User: What surface of the target does this minibinder cover? The target is a GTP pyrophosphokinase from Enterococcaceae.

Target: MRVICSYSDDIYTLIDSLSHHPDIKILKIKNYLEHPKPSGYRSVHVLIEVPVYFLKETKQMTVEIQFRTIAMDFWASLEHSLRYKNDWKSPELSEKLQTIADNINDLENDMLTIRKAIDRLDD

Starting binder: RKKKKKEIYVEAYFDDAEPFLEILRKINKDHKKLPDGDDKDVDEDELFVYAQFEFIKILKKAAKAGNSKDSERYIPLRLELELRAQ

In silico complex, binder last:
Amino acid sequence: MRVICSYSDDIYTLIDSLSHHPDIKILKIKNYLEHPKPSGYRSVHVLIEVPVYFLKETKQMTVEIQFRTIAMDFWASLEHSLRYKNDWKSPELSEKLQTIADNINDLENDMLTIRKAIDRLDD
Amino acid sequence: RKKKKKEIYVEAYFDDAEPFLEILRKINKDHKKLPDGDDKDVDEDELFVYAQFEFIKILKKAAKAGNSKDSERYIPLRLELELRAQ
Repeated sequence: MRVICSYSDDIYTLIDSLSHHPDIKILKIKNYLEHPKPSGYRSVHVLIEVPVYFLKETKQMTVEIQFRTIAMDFWASLEHSLRYKNDWKSPELSEKLQTIADNINDLENDMLTIRKAIDRLDD
Repeated sequence: RKKKKKEIYVEAYFDDAEPFLEILRKINKDHKKLPDGDDKDVDEDELFVYAQFEFIKILKKAAKAGNSKDSERYIPLRLELELRAQ
């Protein structure tokens, strides 16, 4: 399952709020935002245990949640489409995709800086 | 087993949940609501969909709680659900 939000801080706000929920157990967090994959892929993967309620019992189900921003999803979706059906190999094109991911991350961080500045104006 | 997952996209602002609930109800129609009875009538694909619905309910609360300072400020989310077949 994927959750796409506007800003990277929203990812951490959601995960923090989920960590306090009594019915959820966070099993694992893979932080590809702090440690991007070599390809430039950025996200936060969270493995959770969620209850499903029946009359006589509750079943625990494991769900993988991929948290992305709009910017992370833009890059990941296009990169996936570019590799579909033909997993081409070009070090040059792979480096270009990685540079694009880094540039997108920089622009996203600039947008987040503006959001934080606006939030300070409100108090 | 090598089956493709079916993805369904849902976007919602939690201050207006009605369009979001409509989409969830439509998805749940194809996979039946959670039964009040024995789990023997629910296959693993339905169970996986129900797990995502339970998580979405919790996520909705988390998105609202994250905006405690200003009233009616919510974290807008787009959701991509997976329909799993074994």

Reply: It covers a largely hydrophobic face of strands and a neighboring helix. The binder's second helix lies across target M1, L18, V50 and M61, its second strand pairs with the target backbone at R2 and I4, and a loop reaches target F54. All structures and binding outcomes here are computed predictions, not measurements.

User: I'm thinking about A to V at position 51 of the binder. Worth it?

Reply: Probably not; binding is predicted to fall sharply against the parent sequence, meaning the best design so far. A51, in the second helix, rests against target M61. With valine there is no reliable pose, which suggests little room for a branched side chain.

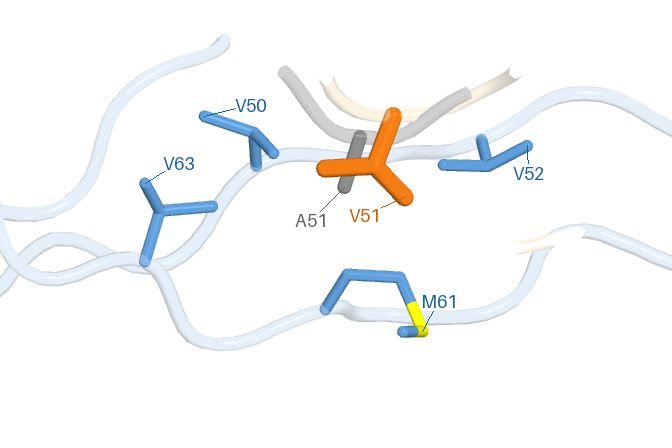
A to V at position 51, with the old side chain gray, the new one orange, and target V50, V52, M61 and V63 blue. The close-ups each come from a single predicted structure, whose polar contacts are dashed; the text counts only contacts that most of the models share.

User: With A to V at position 63 and E to R at position 80, is binding tightened or loosened?

Reply: Greatly loosened, by the look of the prediction. Binder A63 only grazes target L14, while E80 makes a backbone hydrogen bond and a salt bridge with target R2. The variant has no dependable placement. Arginine may repel R2, but neither change is tested alone.

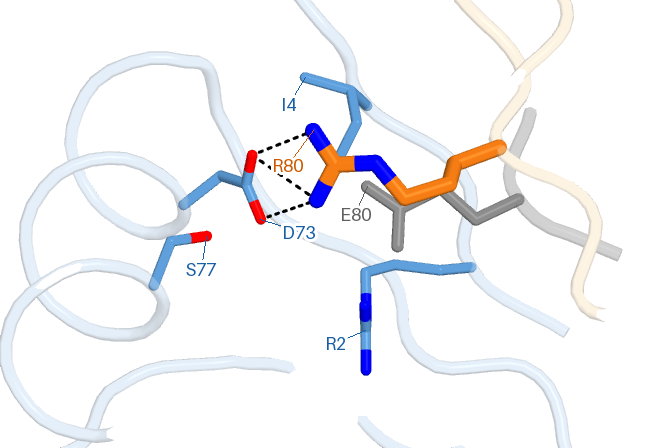
E to R at position 80, with target R2, I4 and D73.

User: Might the variant with Q to E at position 52 bind more poorly?

Reply: Yes, much poorer binding is expected. This helix glutamine lies against target M1, and glutamate leaves the pose uncertain. Their shapes are similar, so the likely cost is a charge beside a nonpolar side chain.

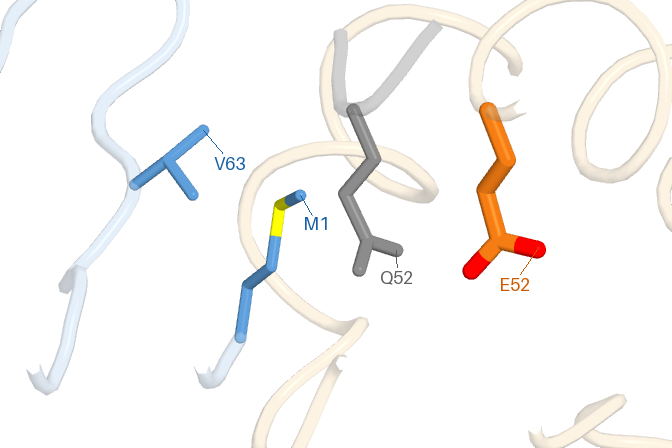
Q to E at position 52, laid onto the parent pose beside target M1 and V63.

User: I'm tempted to drop L to Q at position 77 from the panel. Would I miss a better binder?

Reply: No, drop it; predicted binding declines steeply. L77, on the binder's second strand, touches target V3 and C5. Glutamine yields no convincing complex, probably because its polar amide suits that hydrophobic patch poorly.

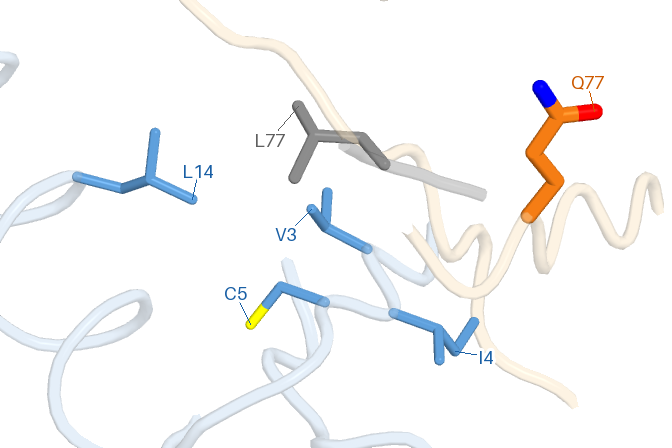
L to Q at position 77, laid onto the parent pose beside target V3, C5 and L14.

User: Is L to F at position 47 worth making?

Reply: Probably not; binding is predicted to fall. The helix leucine nestles among target F54, K59 and M61. The variant cannot be placed reliably, perhaps because a rigid ring fits that space less well.

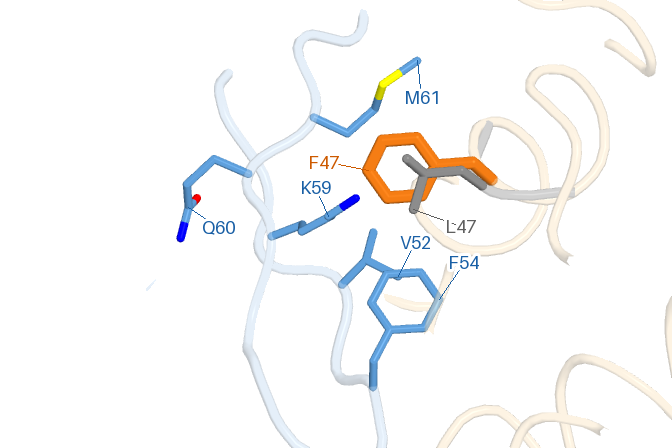
L to F at position 47, with target F54, K59 and M61.

User: Do E to D at position 7, L to R at position 34 and A to V at position 51 tighten or loosen binding?

Reply: They loosen it greatly in the prediction, leaving no settled pose. In the binder's loops, E7 only brushes target R2 and L34 has no regular contact. The valine near target M61 is already damaging alone, so it may suffice to explain this.

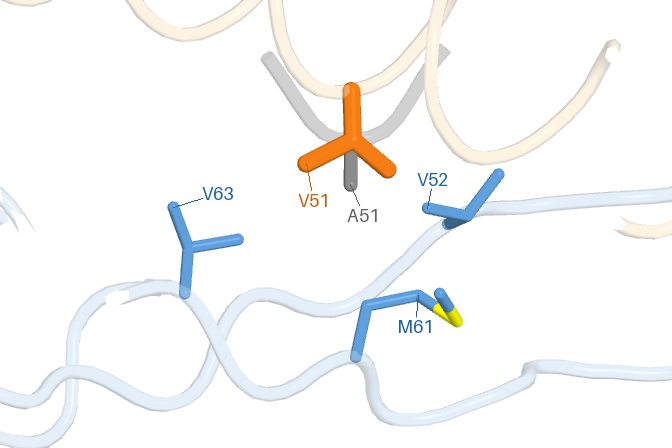
A to V at position 51, with target V52, M61 and V63.

User: Might D to A at position 39 with E to A at position 82 bind more poorly?

Reply: No; it is predicted to bind better, and becomes the parent sequence. Binder loop residue D39 forms a salt bridge with target K59 but sits near the like-charged E57. Alanine touches both, plus target F54. Binder position 82 skims target M1 either way. Relief of repulsion may outweigh the lost bridge, though the changes aren't separated.

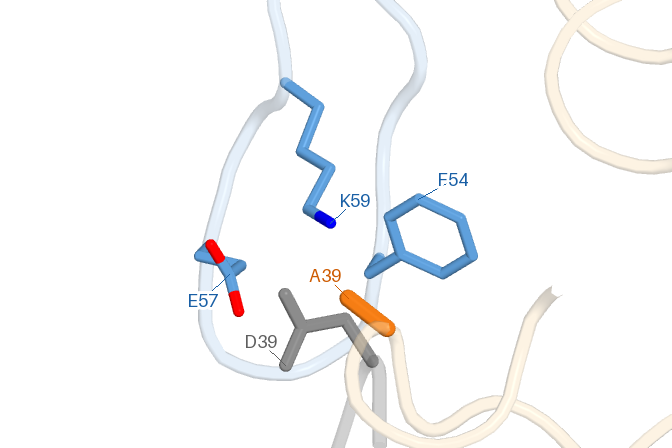
D to A at position 39, with target F54, E57 and K59.

User: Would I miss a better binder by dropping E to Q at position 7, A to W at position 39 and A to D at position 51?

Reply: No; modelled binding declines sharply, with no trustworthy pose. Binder E7 has no stable contact here, but A39 meets target F54, E57 and K59, and A51 meets target M61. Tryptophan's bulk or aspartate's charge could disrupt those close fits.

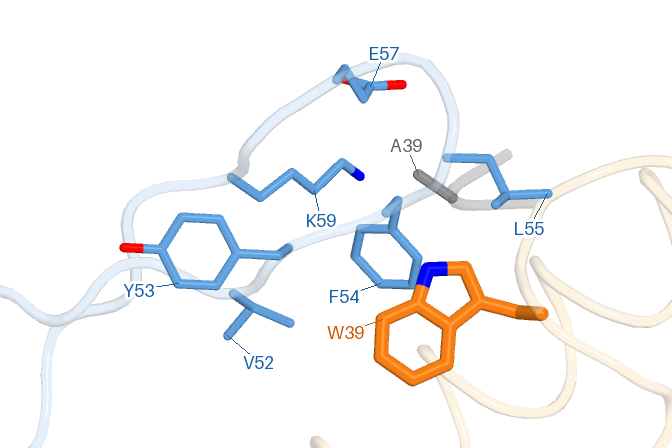
A to W at position 39, laid onto the parent pose beside target F54, E57 and K59.

User: I'm considering G to L at position 37 with P to K at position 76. Worth it?

Reply: Probably not; weaker binding is predicted. Both are loop positions. Leucine turns a glancing contact with target L55 into a backbone hydrogen bond, while lysine loses proline's light touch on target I4, C5 and S6. The binder shifts: its K6 gains a salt bridge with target D119, but its I75 leaves target D10 and T13. Replacing glycine and proline may reshape the loops.

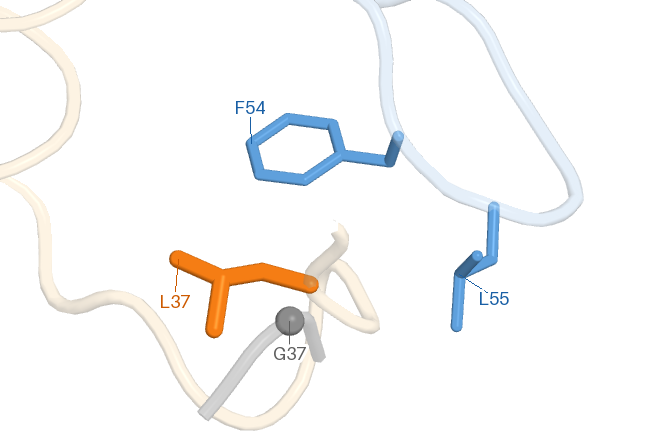
G to L at position 37, with target F54 and L55.

User: With E to A at position 46, L to M at position 77 and L to I at position 81, is binding tightened or loosened?

Reply: Tightened, according to the prediction, and all three carry forward. Binder M77 keeps target V3 and trades C5 for L14. Binder I81 now brushes target M1, while position 46 still lacks a regular contact. Flexible, nonpolar methionine may suit the patch where glutamine doesn't, but no change earns sole credit. The gain comes despite binder D38 nearing the like-charged target E57.

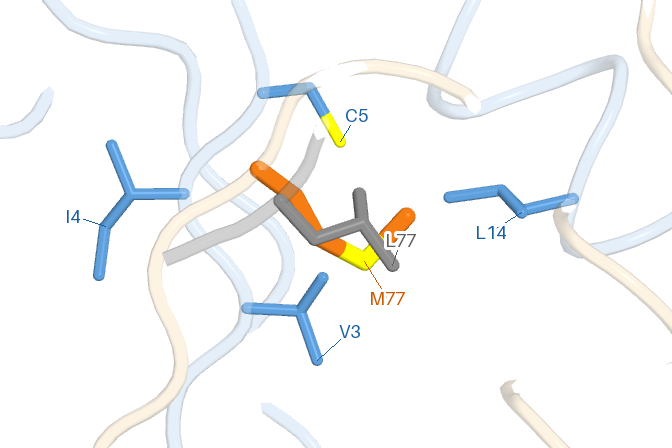
L to M at position 77, with target V3, C5 and L14.

User: Might P to R at position 35 weaken binding?

Reply: Yes, poorer binding is expected. This loop position has no consistent target contact in either the parent sequence or the variant, so the contacts don't explain the loss.

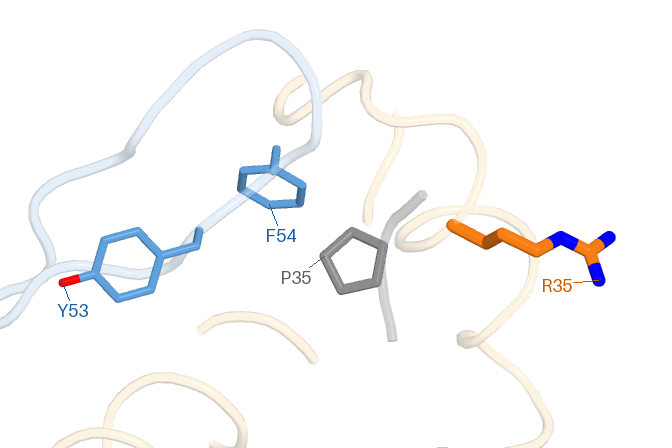
P to R at position 35, with target Y53 and F54.

User: I'm tempted to drop Y to W at position 9 with V to I at position 42. Would I miss an improvement?

Reply: No, predicted binding is about the same, so the parent sequence stays. On the binder's first strand, tryptophan keeps tyrosine's contact with target R2 and adds M1. Loop position 42 touches target F54 either way. The extra bulk seems tolerated without helping.

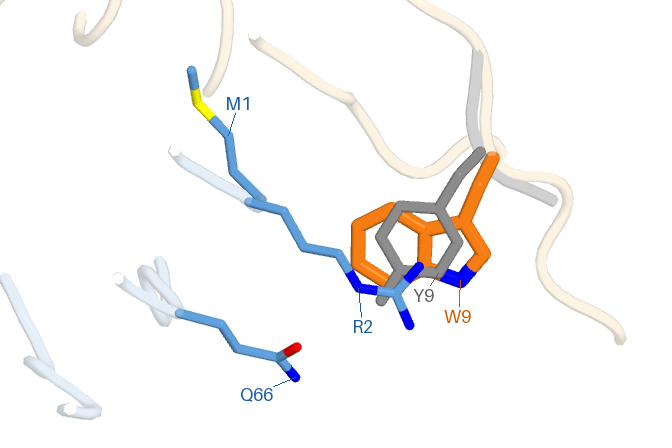
Y to W at position 9, with target M1, R2 and Q66.

User: How about A to R at position 51, I to F at position 75 and P to A at position 76? Worth it?

Reply: Probably not; a large fall in binding is predicted, and the pose becomes uncertain. Binder I75 lies against target D10, T13 and L14, and binder P76 skims the target strand. Arginine plausibly crowds target M61, consistent with the other replacements for binder A51, though the loop changes may contribute.

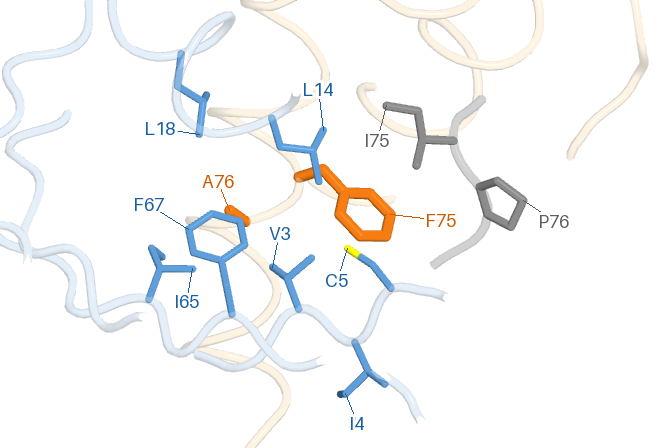
I to F at position 75 and P to A at position 76, laid onto the parent pose beside target I4, C5 and L14.

User: Does N to G at position 28 tighten or loosen binding?

Reply: It tightens it, by the look of the model, and joins the parent sequence. Neither residue at this loop position keeps a target contact. Elsewhere, binder A39 gains contact with target K59, binder Y50 gains target V52 and F54, and binder D38 leaves target E57. Glycine's backbone freedom may let the binder settle better.

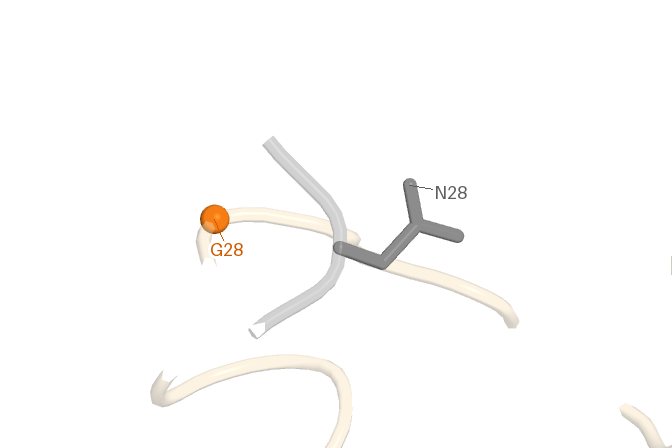
N to G at position 28, with the old binder laid onto the new pose and no target residue close enough to draw.

User: Might K to R at position 4, G to S at position 37 and F to R at position 55 give poorer binding?

Reply: Yes, far poorer binding is expected, with no credible pose. In the binder's loops, K4 touches target R83 and Y84, and G37 grazes target F54. Helix residue F55 sits among target M1, L18, I48, V50 and I65. Burying a charge in that hydrophobic pocket is the likeliest problem, though it isn't isolated.

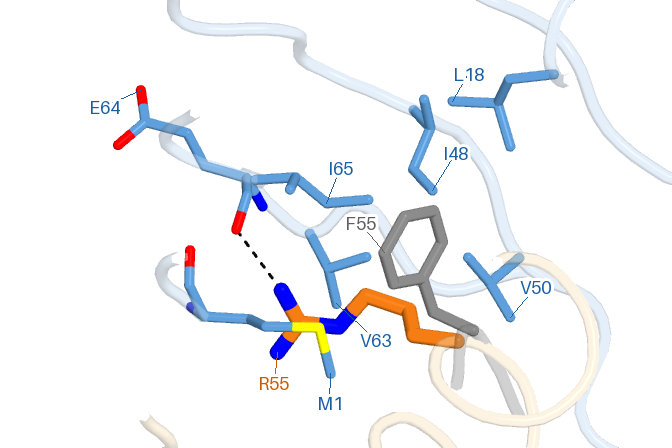
F to R at position 55, with target M1, L18, I48, V50 and I65.

User: If I drop F to K at position 48, E to V at position 54 and F to A at position 55, do I miss a better binder?

Reply: No, drop it; computed binding declines. Along the binder helix, position 48 still grazes target M61, position 54 moves from target V52 to V50, and A55 retains only target M1. Binder L59 trades target V3 for L18 and F67, and binder E7 loses its salt bridge with target R2. An underfilled pocket plausibly contributes to the loss.

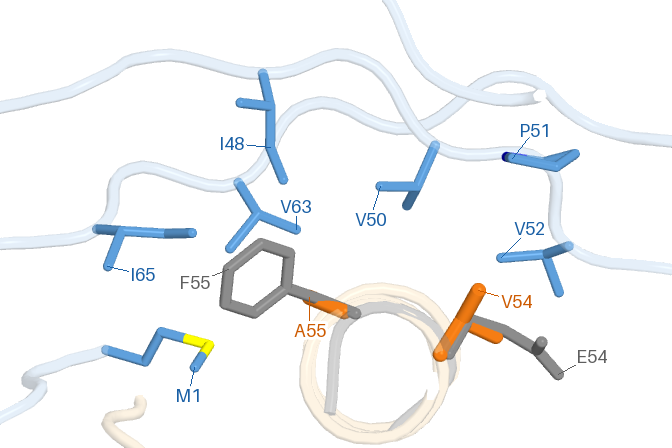
F to A at position 55 and E to V at position 54, with target M1, I48, V50, V52 and I65.

User: Is I to Y at position 56 with K to R at position 64 worth it?

Reply: Probably not; binding is predicted to fall sharply. Helix residue I56 rests on target M1, which tyrosine hardly reaches, while binder position 64 has no lasting contact either way. Binder E80 gains packing against target R2, but the binder loses its E7 salt bridge, A39's contact with target K59 and I81's with target M1. The ring may disturb the fit around M1.

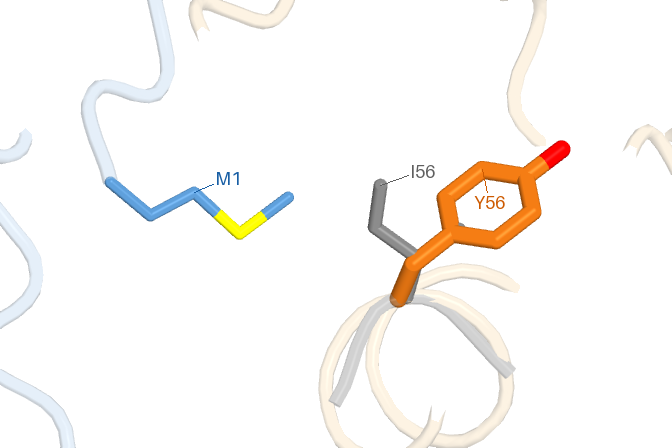
I to Y at position 56, with target M1.

User: Which design comes out best overall?

Reply: The parent sequence that gains glycine at position 28: RKKKKKEIYVEAYFDDAEPFLEILRKIGKDHKKLPDGDAKDVDEDALFVYAQFEFIKILKKAAKAGNSKDSERYIPMRLEIALRAQ

It also carries D to A at position 39, E to A at positions 46 and 82, L to M at position 77 and L to I at position 81. It is predicted to bind far better than the start, with a confidently modelled interface.

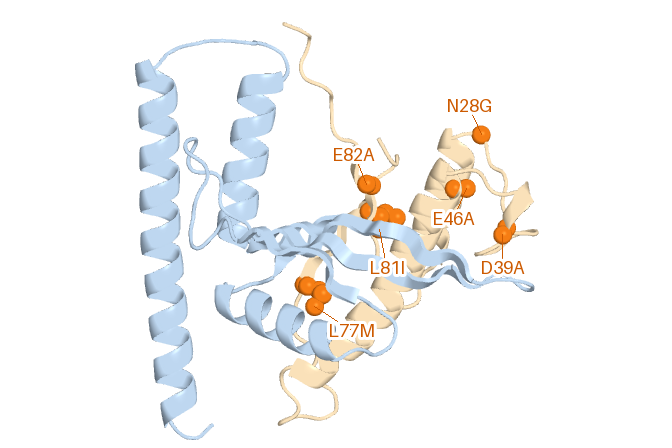
The final complex, with the target pale blue, the binder pale orange and side chains that differ from the start as orange spheres.

User: So what does this target want from a binder?

Reply: The predictions favor a closely fitted, mostly nonpolar helix face. That means phenylalanine at binder position 55 for the pocket, leucine at 47 and small alanine at 51 against target M61, and neutral glutamine at 52 and isoleucine at 56 against target M1.

They also favor a paired strand, with a hydrophobic residue at binder position 77, arginine at 78 bridging to target D73, and glutamate at 80 bridging to target R2. In the binder's loops, the favored design has glycine at 28, alanine at 39 near target E57, and isoleucine at 75 on the target helix.

The predictions argue against enlarging position 51, adding charge at 52, making 77 polar, putting a ring at 47 or replacing proline 35 with arginine. Less directly, the combined variants warn against charging or shrinking 55, adding bulk at 39 or 56, reversing the charge at 80, and replacing the binder's G37 and P76.